# Shaping a nanobody against a Caballeronia DUF1488 protein

The surface that this nanobody covers on the DUF1488 domain-containing protein from Caballeronia is built from several strands, their adjoining loops and part of a helix. It presents hydrophobic side chains among polar amides and exposed backbone groups.

Target sequence: MTFCQIMTSKPEINANISADSASVSFIALSRNNAIQCIITRKALEQCFWVPAGASDARLLKALLDGYERISARAHRKFLAHPASSIRLDVIDFAS

Starting nanobody: DVQLVESGGGLVQPGGSLRLSCAASGRTSSIKLTGWFRQAPGKEREFVVAIFWNGLTSDAVSLEGRFTISRDNAKNTVYLQINSLRPEDTAVYYCASKVRLPVYFSLDEDTFDYWGQGTLVTVSS

Predicted complex (target, then binder):
Amino acid sequence: MTFCQIMTSKPEINANISADSASVSFIALSRNNAIQCIITRKALEQCFWVPAGASDARLLKALLDGYERISARAHRKFLAHPASSIRLDVIDFAS
Amino acid sequence: DVQLVESGGGLVQPGGSLRLSCAASGRTSSIKLTGWFRQAPGKEREFVVAIFWNGLTSDAVSLEGRFTISRDNAKNTVYLQINSLRPEDTAVYYCASKVRLPVYFSLDEDTFDYWGQGTLVTVSS
Repeated sequence: MTFCQIMTSKPEINANISADSASVSFIALSRNNAIQCIITRKALEQCFWVPAGASDARLLKALLDGYERISARAHRKFLAHPASSIRLDVIDFAS
Repeated sequence: DVQLVESGGGLVQPGGSLRLSCAASGRTSSIKLTGWFRQAPGKEREFVVAIFWNGLTSDAVSLEGRFTISRDNAKNTVYLQINSLRPEDTAVYYCASKVRLPVYFSLDEDTFDYWGQGTLVTVSS
């Protein structure tokens, strides 16, 4: 049943946090289409309930918890402006 | 060129675990992504999980996290750990690689550049 699958499943991801901890690299997967992405720490802090200065583990948890919304935004951003890289910042989740 | 050889398949009991290997040789530094596919008898080949050159992974949601991919760069080998095996996991398992990854790309099987010959996993009842 599709509703149960949507509510109970999340894709597993392994994300890389930058050396300065200012951004997180991940793959935004939708069906069999994928986008190589970066999301900033600021976006996670301001838009995904991460306290300022939170641990790397907390950043990763926020990415996983918000993965559907974050991935959808990445796909919309790419479709609107096909670019050589997709970087998600605070502006991408504002308004 | 890249050559891929799978190993580790065999007969296992339901609820068991199995670790498959995909050994790469040739121009292995060109590999950007290694993925696992499987094909059960009478079914289309389906994507299972992939690992990227930077260590990121992505998996098919329907597999409920029972499949874990990892890599040993010193051995140029990618592993697939399959846990809580079920009879429906019976399939030939293939590893495949891509040597190019644009920002937006597909995981459809026809977009992969190199393929192994497959290793059979049979889950008995």

Residues are numbered sequentially along each chain, rather than by an antibody scheme. Two binder loops make most of the initial contacts: CDR2 lies over the target's Glu12, Ala15 and Ile27, while CDR3 follows the stretch from Asn32 to Gln36 and reaches Phe78.

Each round tests replacements in the working design, the best one so far. All structures and binding effects here are computed, and would need experiments to confirm them.

## Round 1: p.Trp53Leu

The binder's Trp53, in CDR2, only grazes the target's Gln36. Replacing it with leucine is predicted to be helpful, and the change enters the working design. Leu53 makes no lasting contact with the target, so the contacts do not explain the gain.

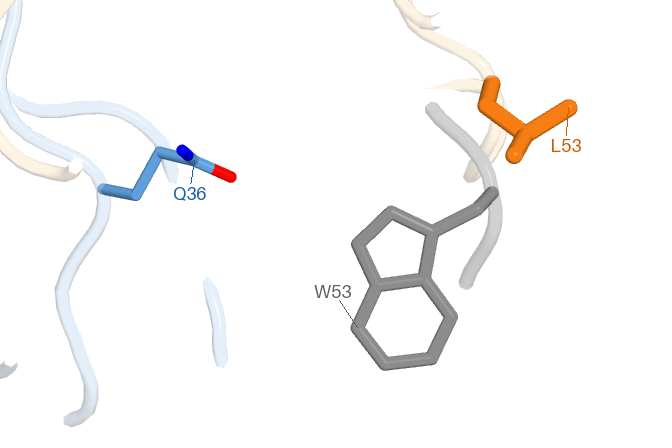
The p.Trp53Leu replacement near target Gln36, with the old side chain gray, the new one orange and the target blue. Each close-up shows one of several predicted models, with close polar atoms joined by dashes; the text goes by what most predictions agree on, which may be fewer bonds.

## Round 2: p.Tyr104Met

Tyr104 in CDR3 rests against the target's Asn33, Ile35 and Phe78. With methionine here, the predicted effect is strongly negative, and tyrosine stays. The variant cannot be placed reliably on the target. A flexible chain is probably a poor substitute for a broad ring spanning strand and helix.

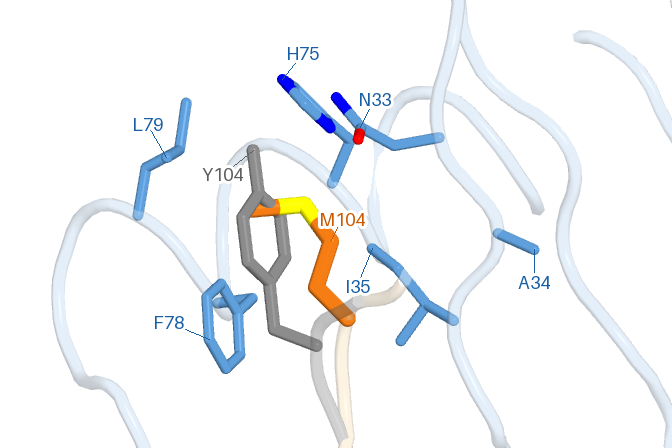
The p.Tyr104Met site, with target residues including Asn33, Ile35 and Phe78.

## Round 3: p.Pro102Ile

The backbone of CDR3's Pro102 forms a hydrogen bond with target Gln36. Isoleucine is predicted to be very harmful and is set aside. No dependable binding arrangement emerges. Because proline restricts backbone rotation, it may help hold this loop in a shape that fits the target.

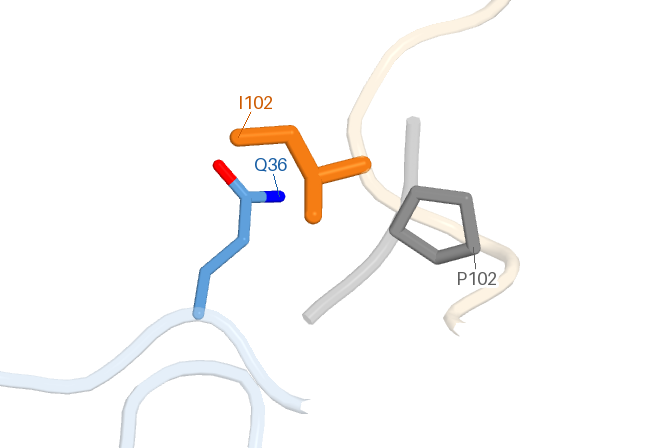
The p.Pro102Ile variant overlaid on the earlier design's pose, beside target Gln36.

## Round 4: p.Lys98Gly/p.Asp108Glu/p.Phe112Met

Of these CDR3 residues, only Asp108 engages the target steadily, through a hydrogen bond to Asn32. The combination has a strongly negative predicted effect and is dropped. Its position on the target is uncertain. The longer acid could fit badly, or the other replacements could unsettle the loop, but their effects cannot be separated.

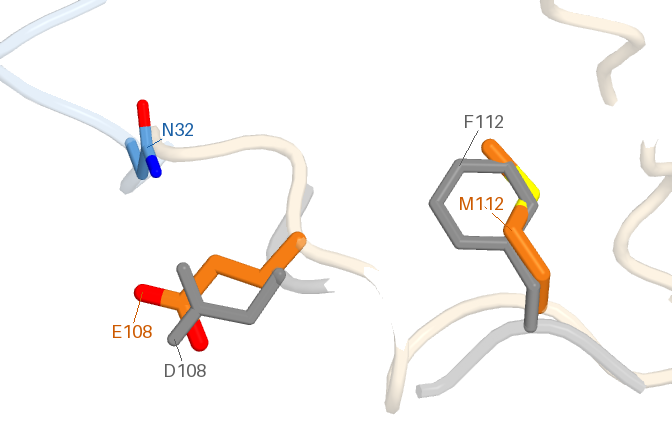
The p.Asp108Glu/p.Phe112Met replacements superimposed on the earlier design's pose, with target Asn32.

## Round 5: p.Phe52Ile

Phe52 in CDR2 lies against the target's Ile27. The predicted effect of isoleucine is positive, and it is carried forward. Ile52 keeps that contact while the nanobody shifts: binder Val103 now leans on target Gln36, and binder Leu56 leaves target Phe26. The smaller hydrophobic side chain may let both loops settle more favorably.

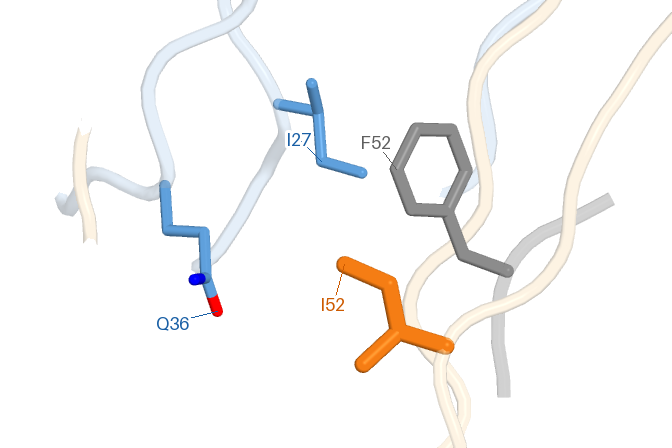
The p.Phe52Ile replacement with target Ile27 and Gln36.

## Round 6: p.Asp59Tyr

Asp59 in CDR2 sits against another acid, the target's Glu12. Tyrosine is predicted to be helpful and joins the working design. It also touches Glu12, and the binder moves again, bringing its Leu56 onto target Ala15 and Phe26 and its Thr57 backbone into a hydrogen bond with target Asn14. Relief of charge repulsion is a plausible cause, which need not require a ring.

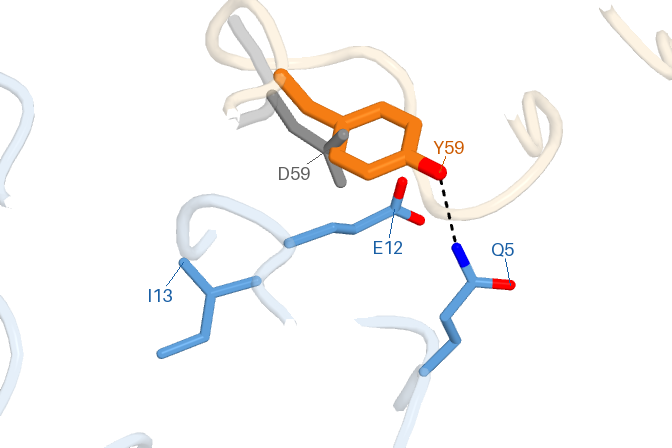
The p.Asp59Tyr replacement with target Gln5, Glu12 and Ile13.

## Round 7: p.Val103Leu

Val103 in CDR3 shares a backbone-to-backbone hydrogen bond with target Gln36 and nestles against Gln36, Phe78 and Ser84. Leucine has a negative predicted effect, so valine remains. Leu103 preserves the bond but trades Phe78 for Ser85, while CDR2 loses backbone bonds to target Asn14. The longer side chain may disturb how the whole binder sits.

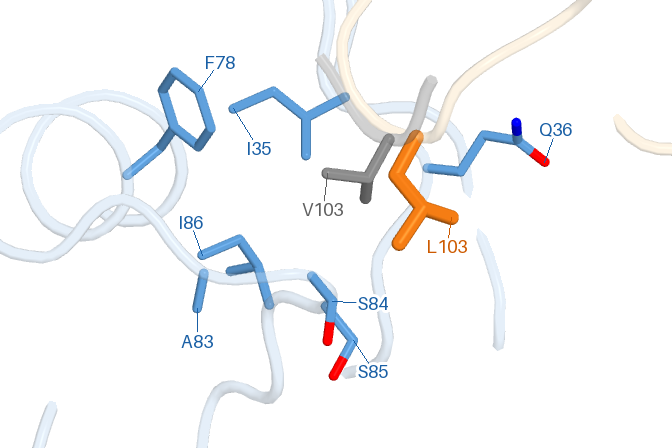
The p.Val103Leu site among target residues including Gln36, Phe78, Ser84 and Ser85.

## Round 8: p.Ile52Phe/p.Tyr59Asp/p.Tyr104Phe

The binder's Ile52 touches target Ile27 and Gln36, its Tyr59 touches Glu12, and its Tyr104 touches Asn33, Ile35 and Phe78. Reverting the first two and removing the hydroxyl from the third is predicted to be very harmful, and the working design stands.

Phe104 keeps the same partners, but Phe52 misses Gln36, Asp59 hardly reaches Glu12, and binder Thr57 loses its bonds to target Asn14. Undoing two earlier gains could account for the result, leaving the hydroxyl's value unknown.

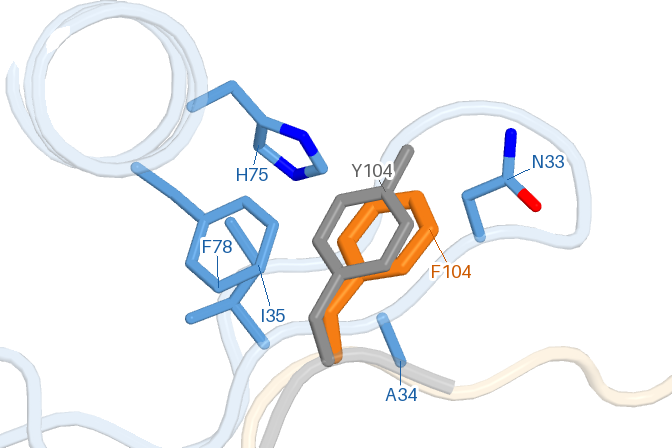
The p.Tyr104Phe replacement with target residues including Asn33, Ile35 and Phe78.

## Round 9: p.Leu56Met

Leu56 in CDR2 covers the target's Ala15, Ser25, Phe26 and Ile27. Methionine is predicted to be harmful and is not adopted. It loses Ala15, and the backbone bond from neighboring Thr57 to target Asn14 disappears. Leucine's branched tip probably fills this space between strands better than a linear chain.

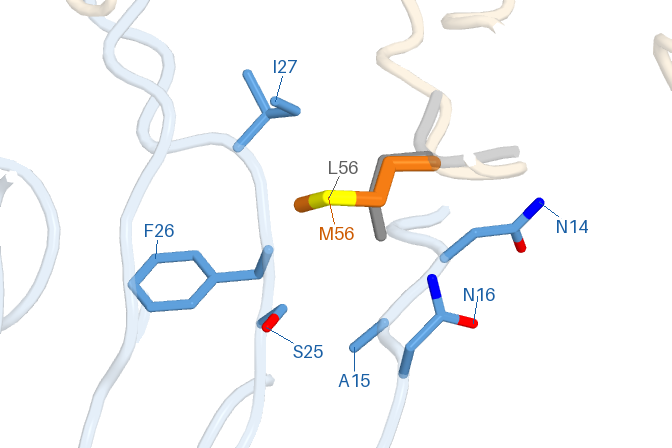
The p.Leu56Met site facing target Asn14 to Asn16 and Ser25 to Ile27.

## Round 10: p.Ser106Thr

Ser106 in CDR3 just brushes target Asn32 and Asn33. For threonine the predicted effect is negative, and serine is retained. Local contact remains marginal, yet the binder shifts, gaining contacts with target Glu12, Ile27 and Leu29 while its Leu56 loses Ala15 and Ser25. The added methyl group may act indirectly, through loop shape.

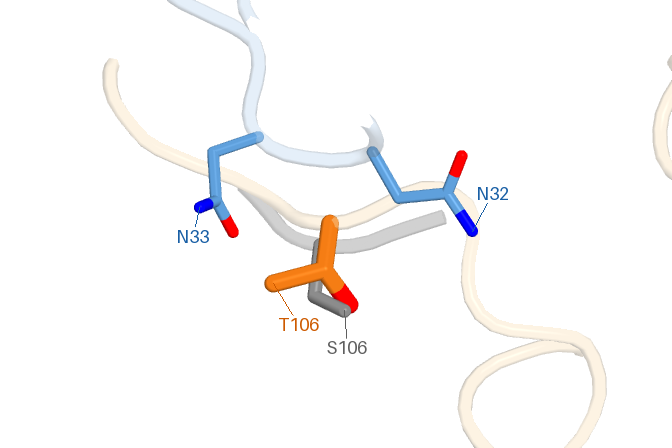
The p.Ser106Thr replacement beside target Asn32 and Asn33.

## Round 11: p.Thr57Tyr/p.Ser58Ala/p.Tyr59Ser

In CDR2, Thr57 hydrogen-bonds to target Asn14 through backbone and side chain, Ser58 touches target Ile27, and Tyr59 rests on target Glu12. Together the replacements have a positive predicted effect, and all three are kept.

Tyr57 lies along Glu12, Ile13 and Asn14 and retains the backbone bond. Ala58 still meets Ile27, and Ser59 pairs its backbone with that of Glu12. The segment seems to follow the target chain more closely, although no single replacement can take the credit.

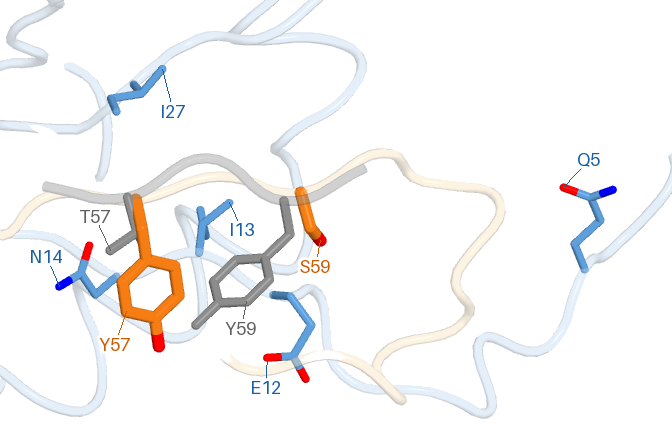
The p.Thr57Tyr/p.Tyr59Ser replacements with target residues including Glu12, Ile13 and Asn14.

## Round 12: p.Gly55Asp

Gly55 in CDR2 makes a backbone hydrogen bond to target Asn14. Aspartate is predicted to be harmless but offers no clear gain, so glycine stays. Asp55 makes the same bond, suggesting that this backbone contact can accommodate a small side chain.

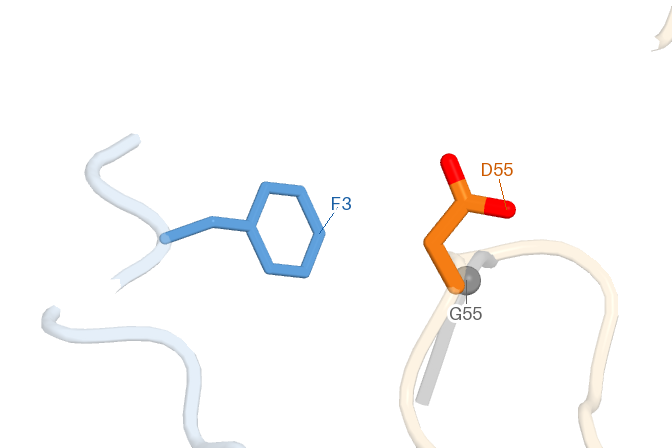
The p.Gly55Asp replacement with target Phe3.

## Round 13: p.Asn54Tyr/p.Gly55Ile/p.Phe105Leu

Binder Asn54 skims target Asn16, and Gly55 bonds to Asn14. In CDR3, Phe105 pairs its backbone with target Ala34 and lies against Ala34 and Gln36. The set is predicted to be very harmful and is discarded. No trustworthy complex is obtained, so the contacts cannot show which replacement is responsible.

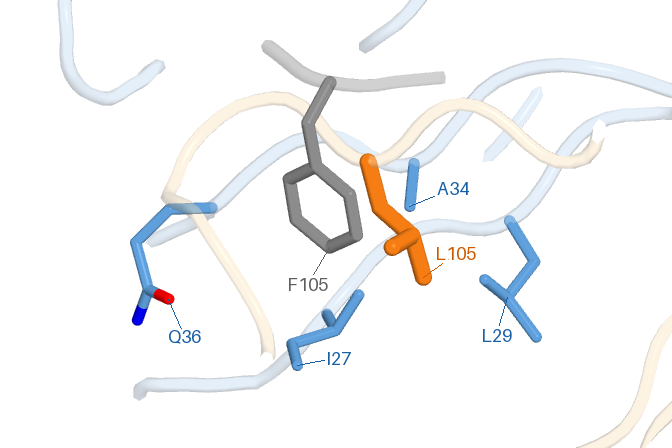
The p.Phe105Leu replacement with target Ile27, Leu29, Ala34 and Gln36.

## Round 14: p.Tyr57Leu/p.Leu101Asp/p.Pro102Leu

The binder's Tyr57 spans target Glu12 to Asn14, while its Leu101 grazes target Gln36 and its Pro102 bonds to that residue. The predicted effect is strongly negative, and none of the replacements is kept.

Leu57 loses Glu12, and Asp101 finds no stable partner. Leu102 retains the backbone bond, but binder Val103 and Phe105 stop pressing against Gln36. Reduced coverage and a looser CDR3 could both contribute.

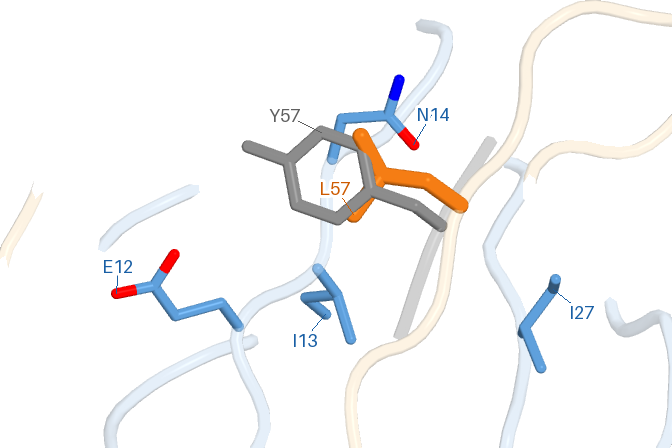
The p.Tyr57Leu replacement with target Glu12, Ile13, Asn14 and Ile27.

## Round 15: p.Gly55Ser/p.Ser59Glu/p.Phe105Asn

These three binder residues make backbone hydrogen bonds to target Asn14, Glu12 and Ala34, respectively. Replacing them together is predicted to be very harmful, leaving the working design unchanged. The variant has no reliable placement. An acid near Glu12 and the loss of the Phe105 ring are both possible causes.

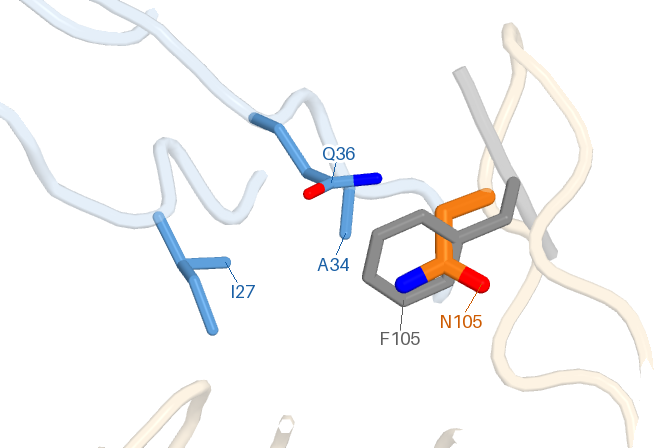
The p.Phe105Asn replacement overlaid on the earlier design's pose, with target Ile27, Ala34 and Gln36.

## Round 16: p.Phe105Gln

Here the binder's Phe105, which covers target Ala34 and Gln36, changes alone. Glutamine has a strongly negative predicted effect and is rejected. Gln105 holds on to Ala34 but loses Gln36, and binder Pro102 and Val103 lose their hydrogen bonds to Gln36 too. The ring appears to support the neighboring stretch of CDR3 against the target strand.

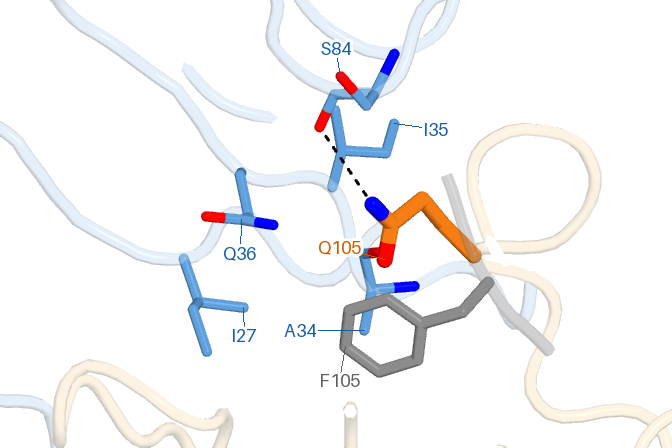
The p.Phe105Gln site with target residues including Ala34, Ile35 and Gln36.

## Round 17: p.Phe105Leu

Leucine puts a smaller hydrophobic group where binder Phe105 meets target Ala34 and Gln36. It is predicted to be very harmful, so phenylalanine remains. Leu105 keeps the Ala34 contacts but misses Gln36, and the bond from binder Pro102 is again lost. Hydrophobicity alone seems insufficient: the ring's reach and flat shape probably matter.

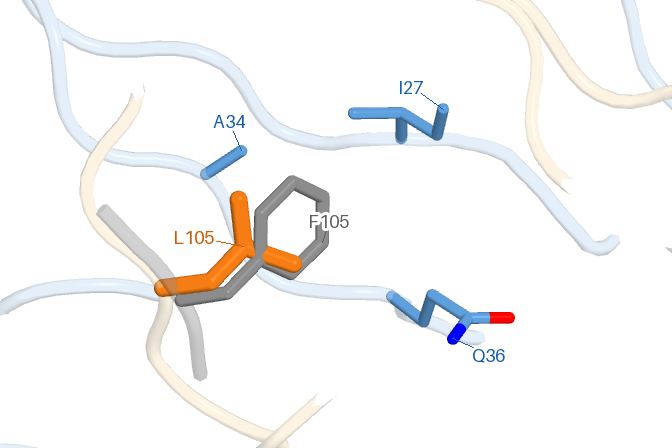
The p.Phe105Leu replacement beside target Ile27, Ala34 and Gln36.

## The resulting design

The best design overall comes from round 11 and carries p.Phe52Ile/p.Trp53Leu/p.Thr57Tyr/p.Ser58Ala/p.Asp59Ser, all in CDR2. Relative to the start, the predicted effect is strongly positive, and the interface is modelled with confidence.

Final nanobody: DVQLVESGGGLVQPGGSLRLSCAASGRTSSIKLTGWFRQAPGKEREFVVAIILNGLYASAVSLEGRFTISRDNAKNTVYLQINSLRPEDTAVYYCASKVRLPVYFSLDEDTFDYWGQGTLVTVSS

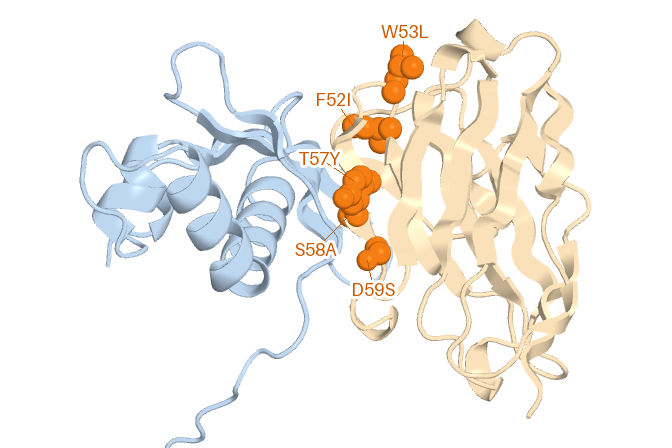
The final complex, with the target pale blue, the binder pale orange and side chains that differ from the start as orange spheres.

## What this target wants from a binder

The predictions favor two loops that combine backbone hydrogen bonds with closely fitted side chains. In CDR2, they favor branched hydrophobic Ile52 and Leu56 around target Ile27, and the combination of aromatic Tyr57 with small Ala58 and Ser59. Binder positions 55, 57 and 59 supply backbone bonds to target Asn14 and Glu12.

In CDR3, they favor the original residues: rigid Pro102 and compact Val103 at target Gln36, aromatic Tyr104 against Ile35 and Phe78, and Phe105 across Ala34 and Gln36. Binder Leu107 and Asp108 add hydrogen bonds to target Asn32.

The predictions argue against an acid at binder position 59, methionine at 56, extra bulk at 103 or 106, and removal of either ring at 104 or 105. Even conservative replacements deserve care, since several preserve most local contacts while costing the binder others farther along the modelled interface.